Biochemist: Our target is an Asp23/Gls24 family envelope stress response protein from Brachybacterium phenoliresistens: MTVTGLDTLVRGSTTVPRQVVARIAEQAAAETAASAAGRGARPAARPDADCELYGRTAVLRLEVDLAHPVPLAATLRSLRAHVVRRVEALAGVSVGRLDVEIRALRPQDPARGGPR

The starting binder is a nanobody: EVQLQASGGGFVQPGGSLRLSCAASGSLSSSQVIGWFRQAPGKEREFVSAIVDFGMTVSYYADSVKGRFTISRDNSKNTVYLQMNSLRAEDTATYYCAPGKDLLDLESYRYWGQGTQVTVSS

A model of the two together, with the target as the first chain:
Amino acid sequence: MTVTGLDTLVRGSTTVPRQVVARIAEQAAAETAASAAGRGARPAARPDADCELYGRTAVLRLEVDLAHPVPLAATLRSLRAHVVRRVEALAGVSVGRLDVEIRALRPQDPARGGPR
Amino acid sequence: EVQLQASGGGFVQPGGSLRLSCAASGSLSSSQVIGWFRQAPGKEREFVSAIVDFGMTVSYYADSVKGRFTISRDNSKNTVYLQMNSLRAEDTATYYCAPGKDLLDLESYRYWGQGTQVTVSS
């Protein structure tokens, strides 16, 4: 589609590449309690995300490690809310779907993880 | 209380594929956690995979099946599926599906039904 017939719509119409959307999603997931660092255990792997774009709607798939034990429903609800908010705010797209795979469970016991 | 029936088992050669179905007898909330487990003769029942929706689809797999098995849900059919690829002899077991309260709380899964036999042998 050329912009010749749509010159009045040129400004502010830039579409963010799907790879940038995926990077935003990965960073947002890393900021949540779902990616809490464990002590005495292996460091959390970075979240991975894939994105497909359909017009201005993103379909996201996210792979994360979770600290264990955690309150699962609350943790995942917070993850969803933060990822959706950040992607919509920074990429200017709506999130139509977000699928999550828990890739690994990470032990979480700061008082016991390393000191002995 | 939801009642689930596992089906789709059978005999398959190593490297083959099967798709198991877990069908609900009534309406199945997307927020209902559904898990797959398996039990080989003489062994304890072990976790295979689980799925739940609450604003997003969340899945988790046992290490022994990750990359080979895929769990999915079709809410229009009240059915959860387990696609099993690259099957190995050690996957031979009776497979069960059950509702749970929390995806990662293995003690919360109850009401195991009859199960479906999967046999992987050359």
């Amino acid at each position: 589609m050329t912009v010749t017939g749509l010159d009045t719509l040129v400004r502010g119409s830039t579409t963010v590449p799907r790879q940038v959307v995926a990077r935003i999603a990965e960073q947002a997931a890393a900021e949540t309690a779902a990616s809490a660092a464990g002590r005495g255990a292996r460091p959390a792997a970075r979240p991975d995300a894939d994105c497909e774009l359909y017009g201005r709607t993103a379909v996201l798939r996210l792979e994360v490690d979770l600290a264990h034990p955690v309150p699962l429903a609350a943790t995942l609800r917070s993850l969803r809310a933060h990822v959706v908010r950040r992607v919509e705010a920074l990429a200017g797209v709506s999130v139509g779907r977000l699928d999550v795979e828990i890739r690994a469970l990470r032990p979480q016991d700061p008082a016991r993880g390393g000191p002995r | 209380e939801v009642q689930l029936q596992a089906s789709g088992g059978g005999f398959v050669q190593p490297g083959g594929s099967l798709r198991l179905s877990c069908a609900a007898s009534g309406s199945l909330s997307s927020s209902q956690v559904i898990g797959w487990f398996r039990q080989a003769p003489g062994k304890e029942r072990e976790f295979v995979s689980a799925i739940v929706d609450f604003g997003m689809t969340v899945s988790y797999y046992a290490d022994s099946v990750k990359g080979r098995f895929t769990i999915s849900r079709d809410n229009s059919k009240n059915t959860v599926y387990l696609q099993m690829n690259s099957l190995r002899a050690e996957d031979t077991a009776t497979y069960y599906c059950a509702p749970g309260k929390d995806l990662l709380d293995l003690e919360s899964y109850r009401y195991w039904g009859q199960g479906t036999q999967v046999t992987v042998s050359s």

How does it sit?

Structural biologist: Its CDR2 runs alongside a target strand. Numbered sequentially, without an antibody scheme, binder Thr57 and Ser59 pair backbones with target Leu98, Val100 and Ile102. Binder Phe54, Met56 and Val58 gather around Leu76 on a target helix, while CDR3 contributes Leu104. All structures and binding outcomes here are computed, not measured.

Biochemist: Binder Gly55 hydrogen-bonds through its backbone to target Arg80. What is expected of G55Y?

Structural biologist: Binding is likely impaired relative to the reference, our best design so far. Tyrosine keeps that bond, lies against target Arg77 and Arg80, and hydrogen-bonds to Arg77. However, binder Phe54 loses target Leu76, so the added bulk may disturb neighbouring packing.

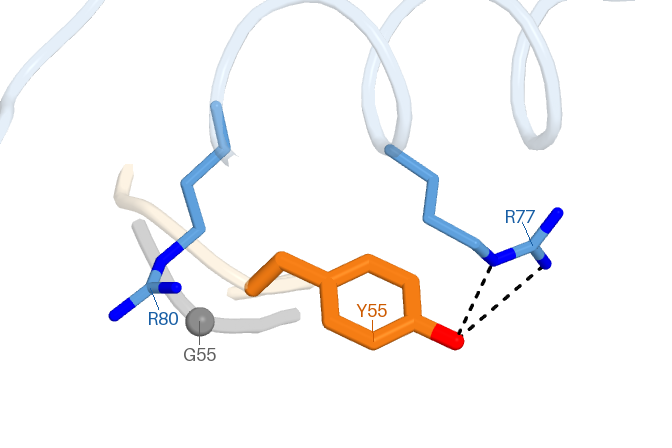
G55Y beside target Arg77 and Arg80, with the old residue gray, the new orange and the target blue. Dashes in these pictures mark polar contacts in a single prediction; some don't hold up in repeat predictions, and the text doesn't count them.

Biochemist: Asp102 in CDR3 grazes target Leu72. Does D102V strengthen the hold?

Structural biologist: No, predicted binding gets far weaker, and the candidate cannot be placed reliably. That faint contact doesn't explain it; perhaps aspartate supports the loop's shape.

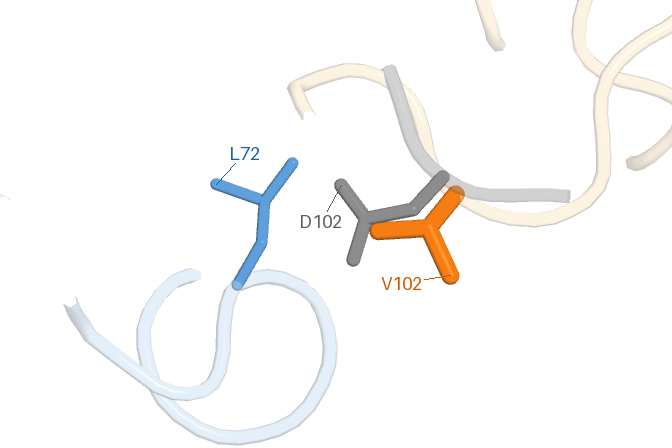
D102V laid onto the reference pose, near target Leu72.

Biochemist: Arg110 in CDR3 has no lasting target contact. Does R110D damage the interface?

Structural biologist: No, it likely benefits binding, and this becomes the reference. Aspartate makes no steady contact either, though binder Phe54 now reaches target Ala73. The effect may be indirect, through overall charge or loop shape.

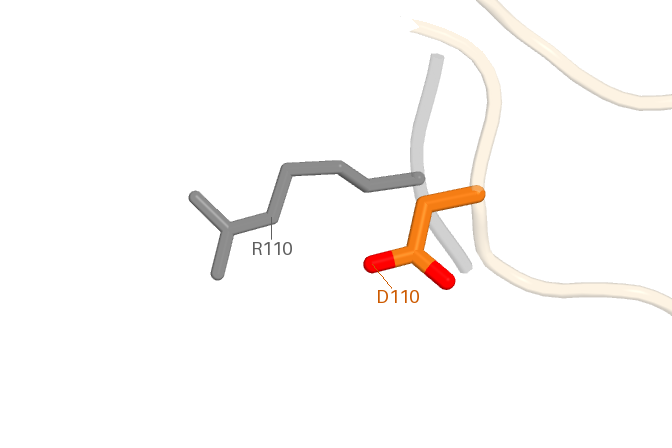
R110D, with no target residue close enough to draw.

Biochemist: Leu103 in CDR3 brushes target Leu72 and Ile102. Is binding diminished with L103I?

Structural biologist: No, it is predicted to stay about level, so the reference stands. Isoleucine only skims target Leu72, suggesting a peripheral position where branching matters little.

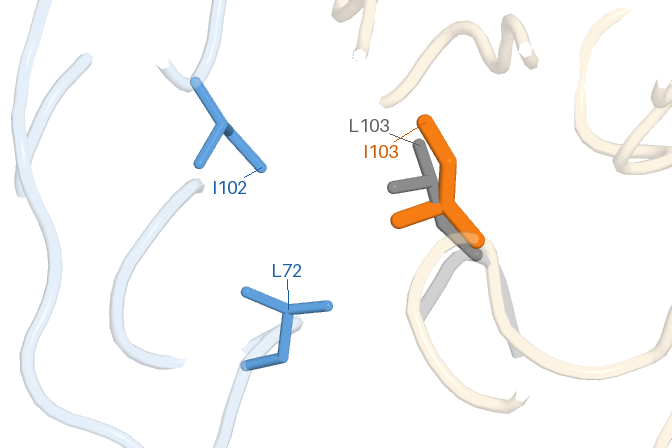
L103I with target Leu72 and Ile102.

Biochemist: Binder Val58 rests against target Leu76 and Ile102, while binder Ser59 pairs with target Val100 and Ile102. Is V58F+S59M likely to be stickier?

Structural biologist: No, likely much less sticky, with no dependable pose. Phenylalanine may overcrowd the space between helix and strand, but the two changes aren't separated.

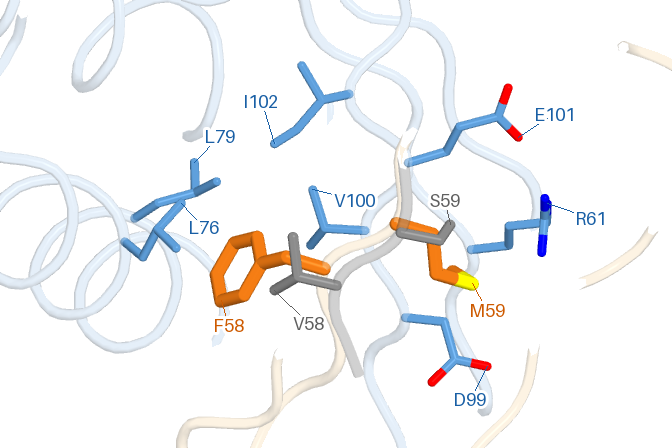
V58F+S59M with target residues including Leu76, Val100, Glu101 and Ile102.

Biochemist: In the reference, binder Thr57 and Ser59 both bond to the backbone of target Val100. What is expected of T57N+S59Y?

Structural biologist: Likely comparable to the reference, which stays. The pairing persists, asparagine hydrogen-bonds to target Asp99, and tyrosine lies over target Val100 and Glu101. Backbone bonds can survive a side-chain swap, and the extra contacts bring no evident net gain.

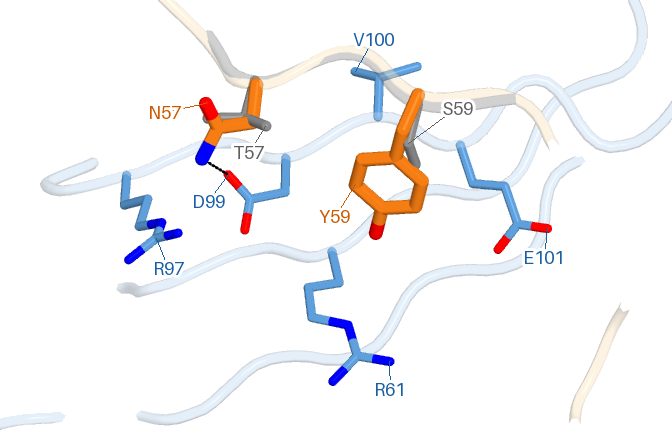
T57N+S59Y with target Arg61, Arg97, Asp99, Val100 and Glu101.

Biochemist: Binder Leu104 nestles against target Leu72 and Leu105. Does L104Y strengthen binding?

Structural biologist: No, modelled binding gets weaker. Tyrosine keeps both partners, while binder Met56 gains target Leu79 and binder Leu103 settles against target Leu72. The contacts don't explain the loss, though this greasy patch may suit a smaller, wholly nonpolar residue.

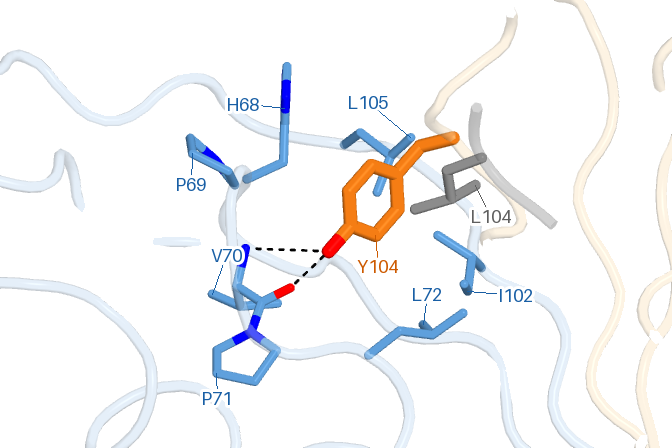
L104Y with target residues including Leu72, Ile102 and Leu105.

Biochemist: Back to binder Thr57, paired with target Val100. Does T57D damage the interface?

Structural biologist: Yes, binding likely suffers badly. Aspartate keeps the pairing and forms a salt bridge with target Arg97, but sits close to target Asp99. Repulsion between the acids probably outweighs the bridge.

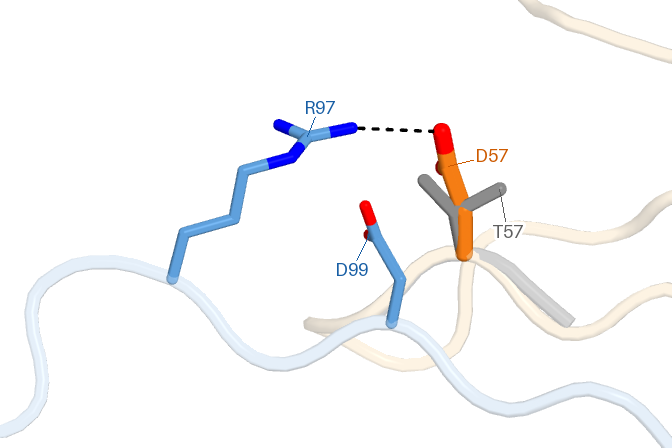
T57D with target Arg97 and Asp99.

Biochemist: Binder Met56 touches target Leu76, Arg80, Leu98 and Val100, beside that same backbone pairing. Is binding diminished with M56Y+T57I?

Structural biologist: Yes, the prediction has it diminished. Tyrosine retains those partners and hydrogen-bonds to the backbone of target Leu76; isoleucine keeps the pairing and meets target Asp99. A rigid ring may fit less well than flexible methionine, though neither change is isolated.

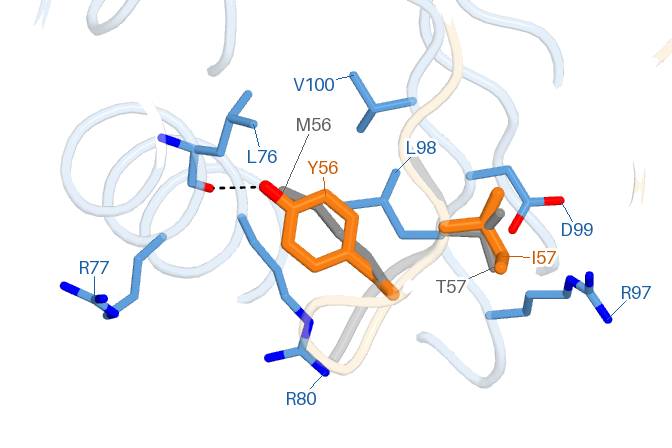
M56Y+T57I with target residues including Leu76, Arg80, Leu98 and Asp99.

Biochemist: Binder Gly55 now only grazes target Arg80, and binder Ser59 pairs with the target strand. Is G55Y+S59K likely to be stickier?

Structural biologist: No, likely less sticky. Tyrosine leans on target Arg77 and Arg80, with a backbone bond to the latter. Lysine preserves the pairing, and binder Asp102 settles against target Leu72. G55Y alone is unfavourable in the starting design, so lysine need not be responsible.

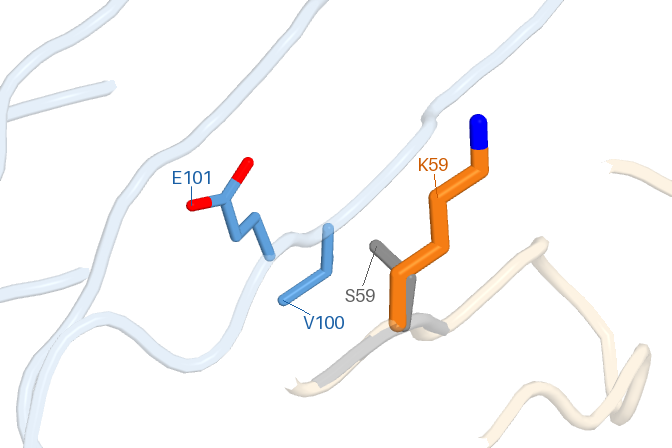
S59K with target Val100 and Glu101.

Biochemist: Binder Val58 contacts target Leu76 and Ile102. What is expected of V58S?

Structural biologist: Binding is likely severely impaired relative to the reference, and no trustworthy pose emerges. Small, polar serine probably cannot replace valine's hydrophobic link between helix and strand.

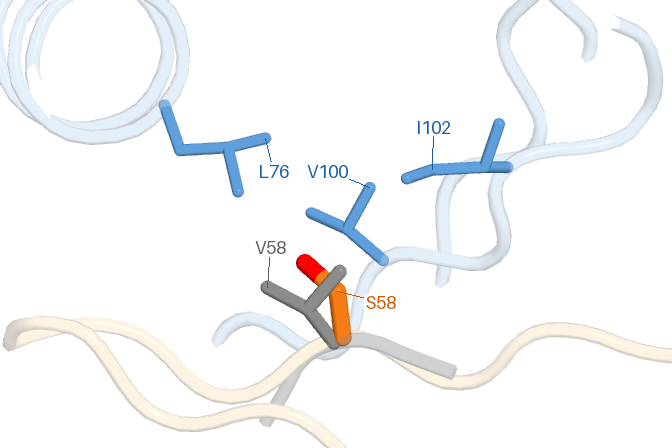
V58S laid onto the reference pose, with target Leu76, Val100 and Ile102.

Biochemist: Binder Ser59 holds target Val100 and Ile102 through its backbone. Does S59D strengthen that hold?

Structural biologist: No, computed binding gets far weaker, without a convincing placement. I suspect the new negative charge is repelled by nearby target Glu101.

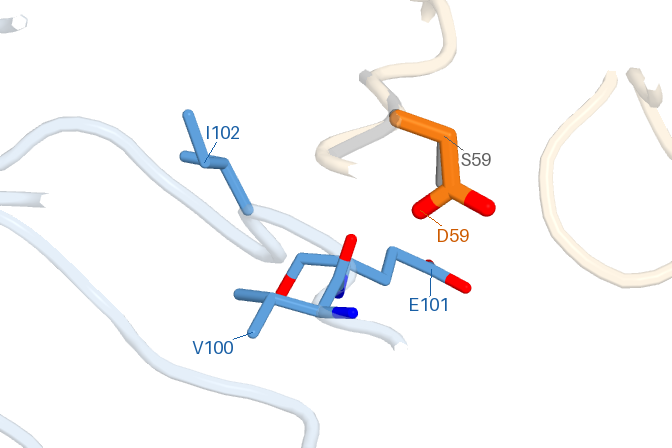
S59D laid onto the reference pose, with target Val100, Glu101 and Ile102.

Biochemist: Binder Phe54 covers target Ala73 and Leu76, and binder Thr57 pairs with target Val100. Does F54L+T57I damage the interface?

Structural biologist: No, it likely benefits binding, and both changes join R110D in the reference. Leucine keeps both helix contacts, and isoleucine keeps the pairing while touching target Asp99, although binder Met56 loses target Val100. Leucine may fit the helix more neatly, and beta-branched isoleucine suits strands, but neither can take sole credit.

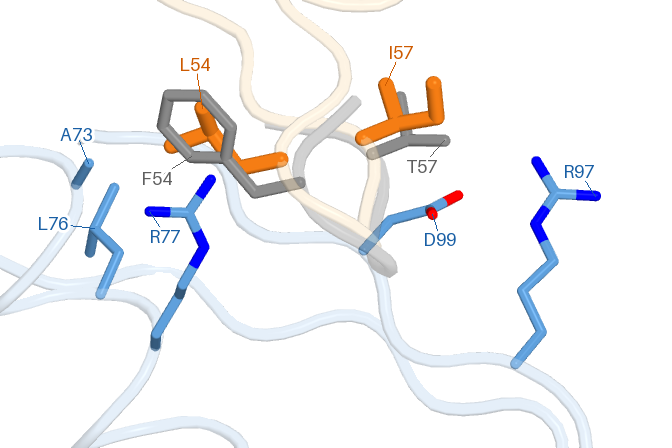
F54L+T57I with target Ala73, Leu76, Arg77, Arg97 and Asp99.

Biochemist: Binder Ser59 still pairs with target Val100 and Ile102. Is binding diminished with S59E?

Structural biologist: Yes, it is predicted to fall sharply, leaving the pose uncertain. This echoes aspartate and supports the idea that an acid is unwelcome beside target Glu101.

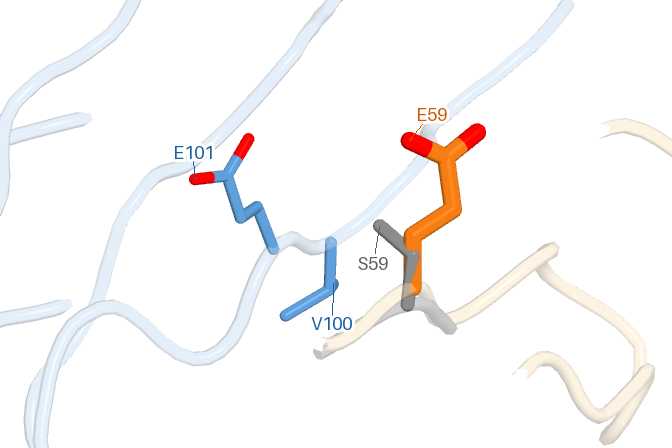
S59E laid onto the reference pose, with target Val100 and Glu101.

Biochemist: Binder Leu103 remains in light contact with target Leu72 and Ile102. Is L103M likely to be stickier?

Structural biologist: No, likely unchanged, so leucine stays. Methionine rests more fully on target Leu72, but this edge position seems indifferent among similar hydrophobic residues.

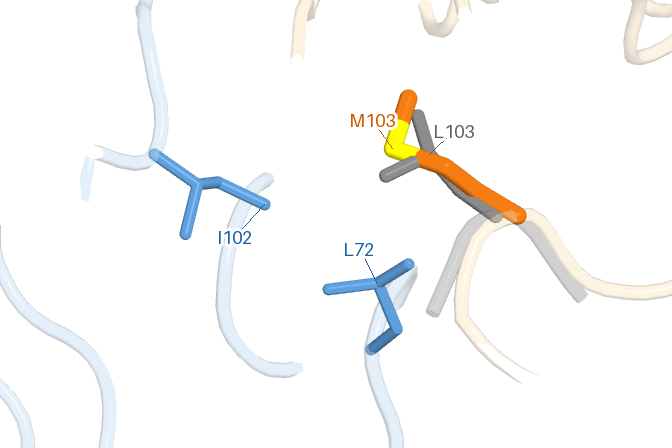
L103M with target Leu72 and Ile102.

Biochemist: Binder Met56 now lies against target Leu76, Arg80 and Leu98, while binder Leu103 has those same light contacts. What is expected of M56R+L103I?

Structural biologist: Binding is likely greatly impaired relative to the reference, with no reliable pose. L103I alone is about neutral in an earlier reference, which points to arginine. It would probably put positive charge among leucines and beside target Arg80.

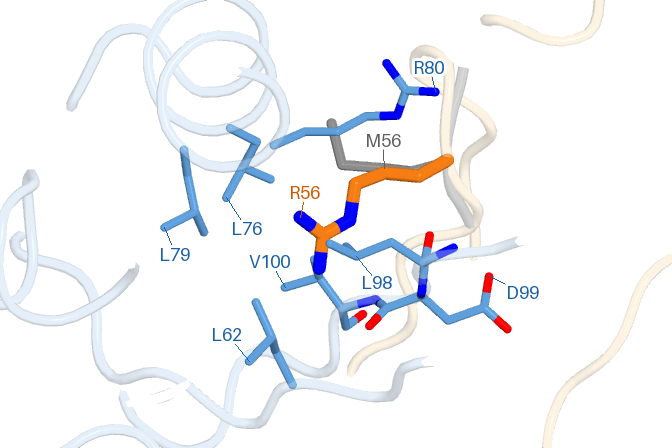
M56R laid onto the reference pose, with target residues including Leu76, Arg80 and Leu98.

Biochemist: Which design comes out best overall?

Structural biologist: The one carrying F54L+T57I+R110D: EVQLQASGGGFVQPGGSLRLSCAASGSLSSSQVIGWFRQAPGKEREFVSAIVDLGMIVSYYADSVKGRFTISRDNSKNTVYLQMNSLRAEDTATYYCAPGKDLLDLESYDYWGQGTQVTVSS

It is predicted to bind far better than the start, with moderate confidence in the modelled interface.

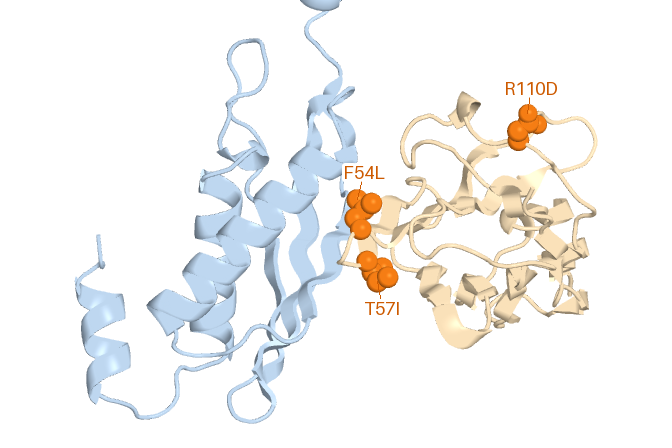
The final complex, target pale blue and binder pale orange, with the side chains of F54L+T57I+R110D as orange spheres.

Biochemist: So what does this target want from a binder?

Structural biologist: The predictions favor backbone pairing from binder positions 57 and 59 to target Val100 and Ile102, flanked by moderately sized hydrophobic side chains. Binder Leu54, Met56 and Val58 surround target Leu76, with Leu54 and Ile57 favored as a pair, and binder Leu104 covers target Leu72 and Leu105. Framework Tyr60, Tyr61 and Lys66 extend the contact, though no candidate probes them.

Within the binder, the predictions also favor keeping Asp102 and having aspartate instead of arginine at 110, while 103 accepts leucine, isoleucine or methionine. They argue against acids at 57 or 59, near target Asp99 and Glu101, against serine at 58, and against tyrosine at 55 or 104. Arginine or tyrosine at 56 and phenylalanine at 58 also look unfavourable, although that evidence comes from combined changes.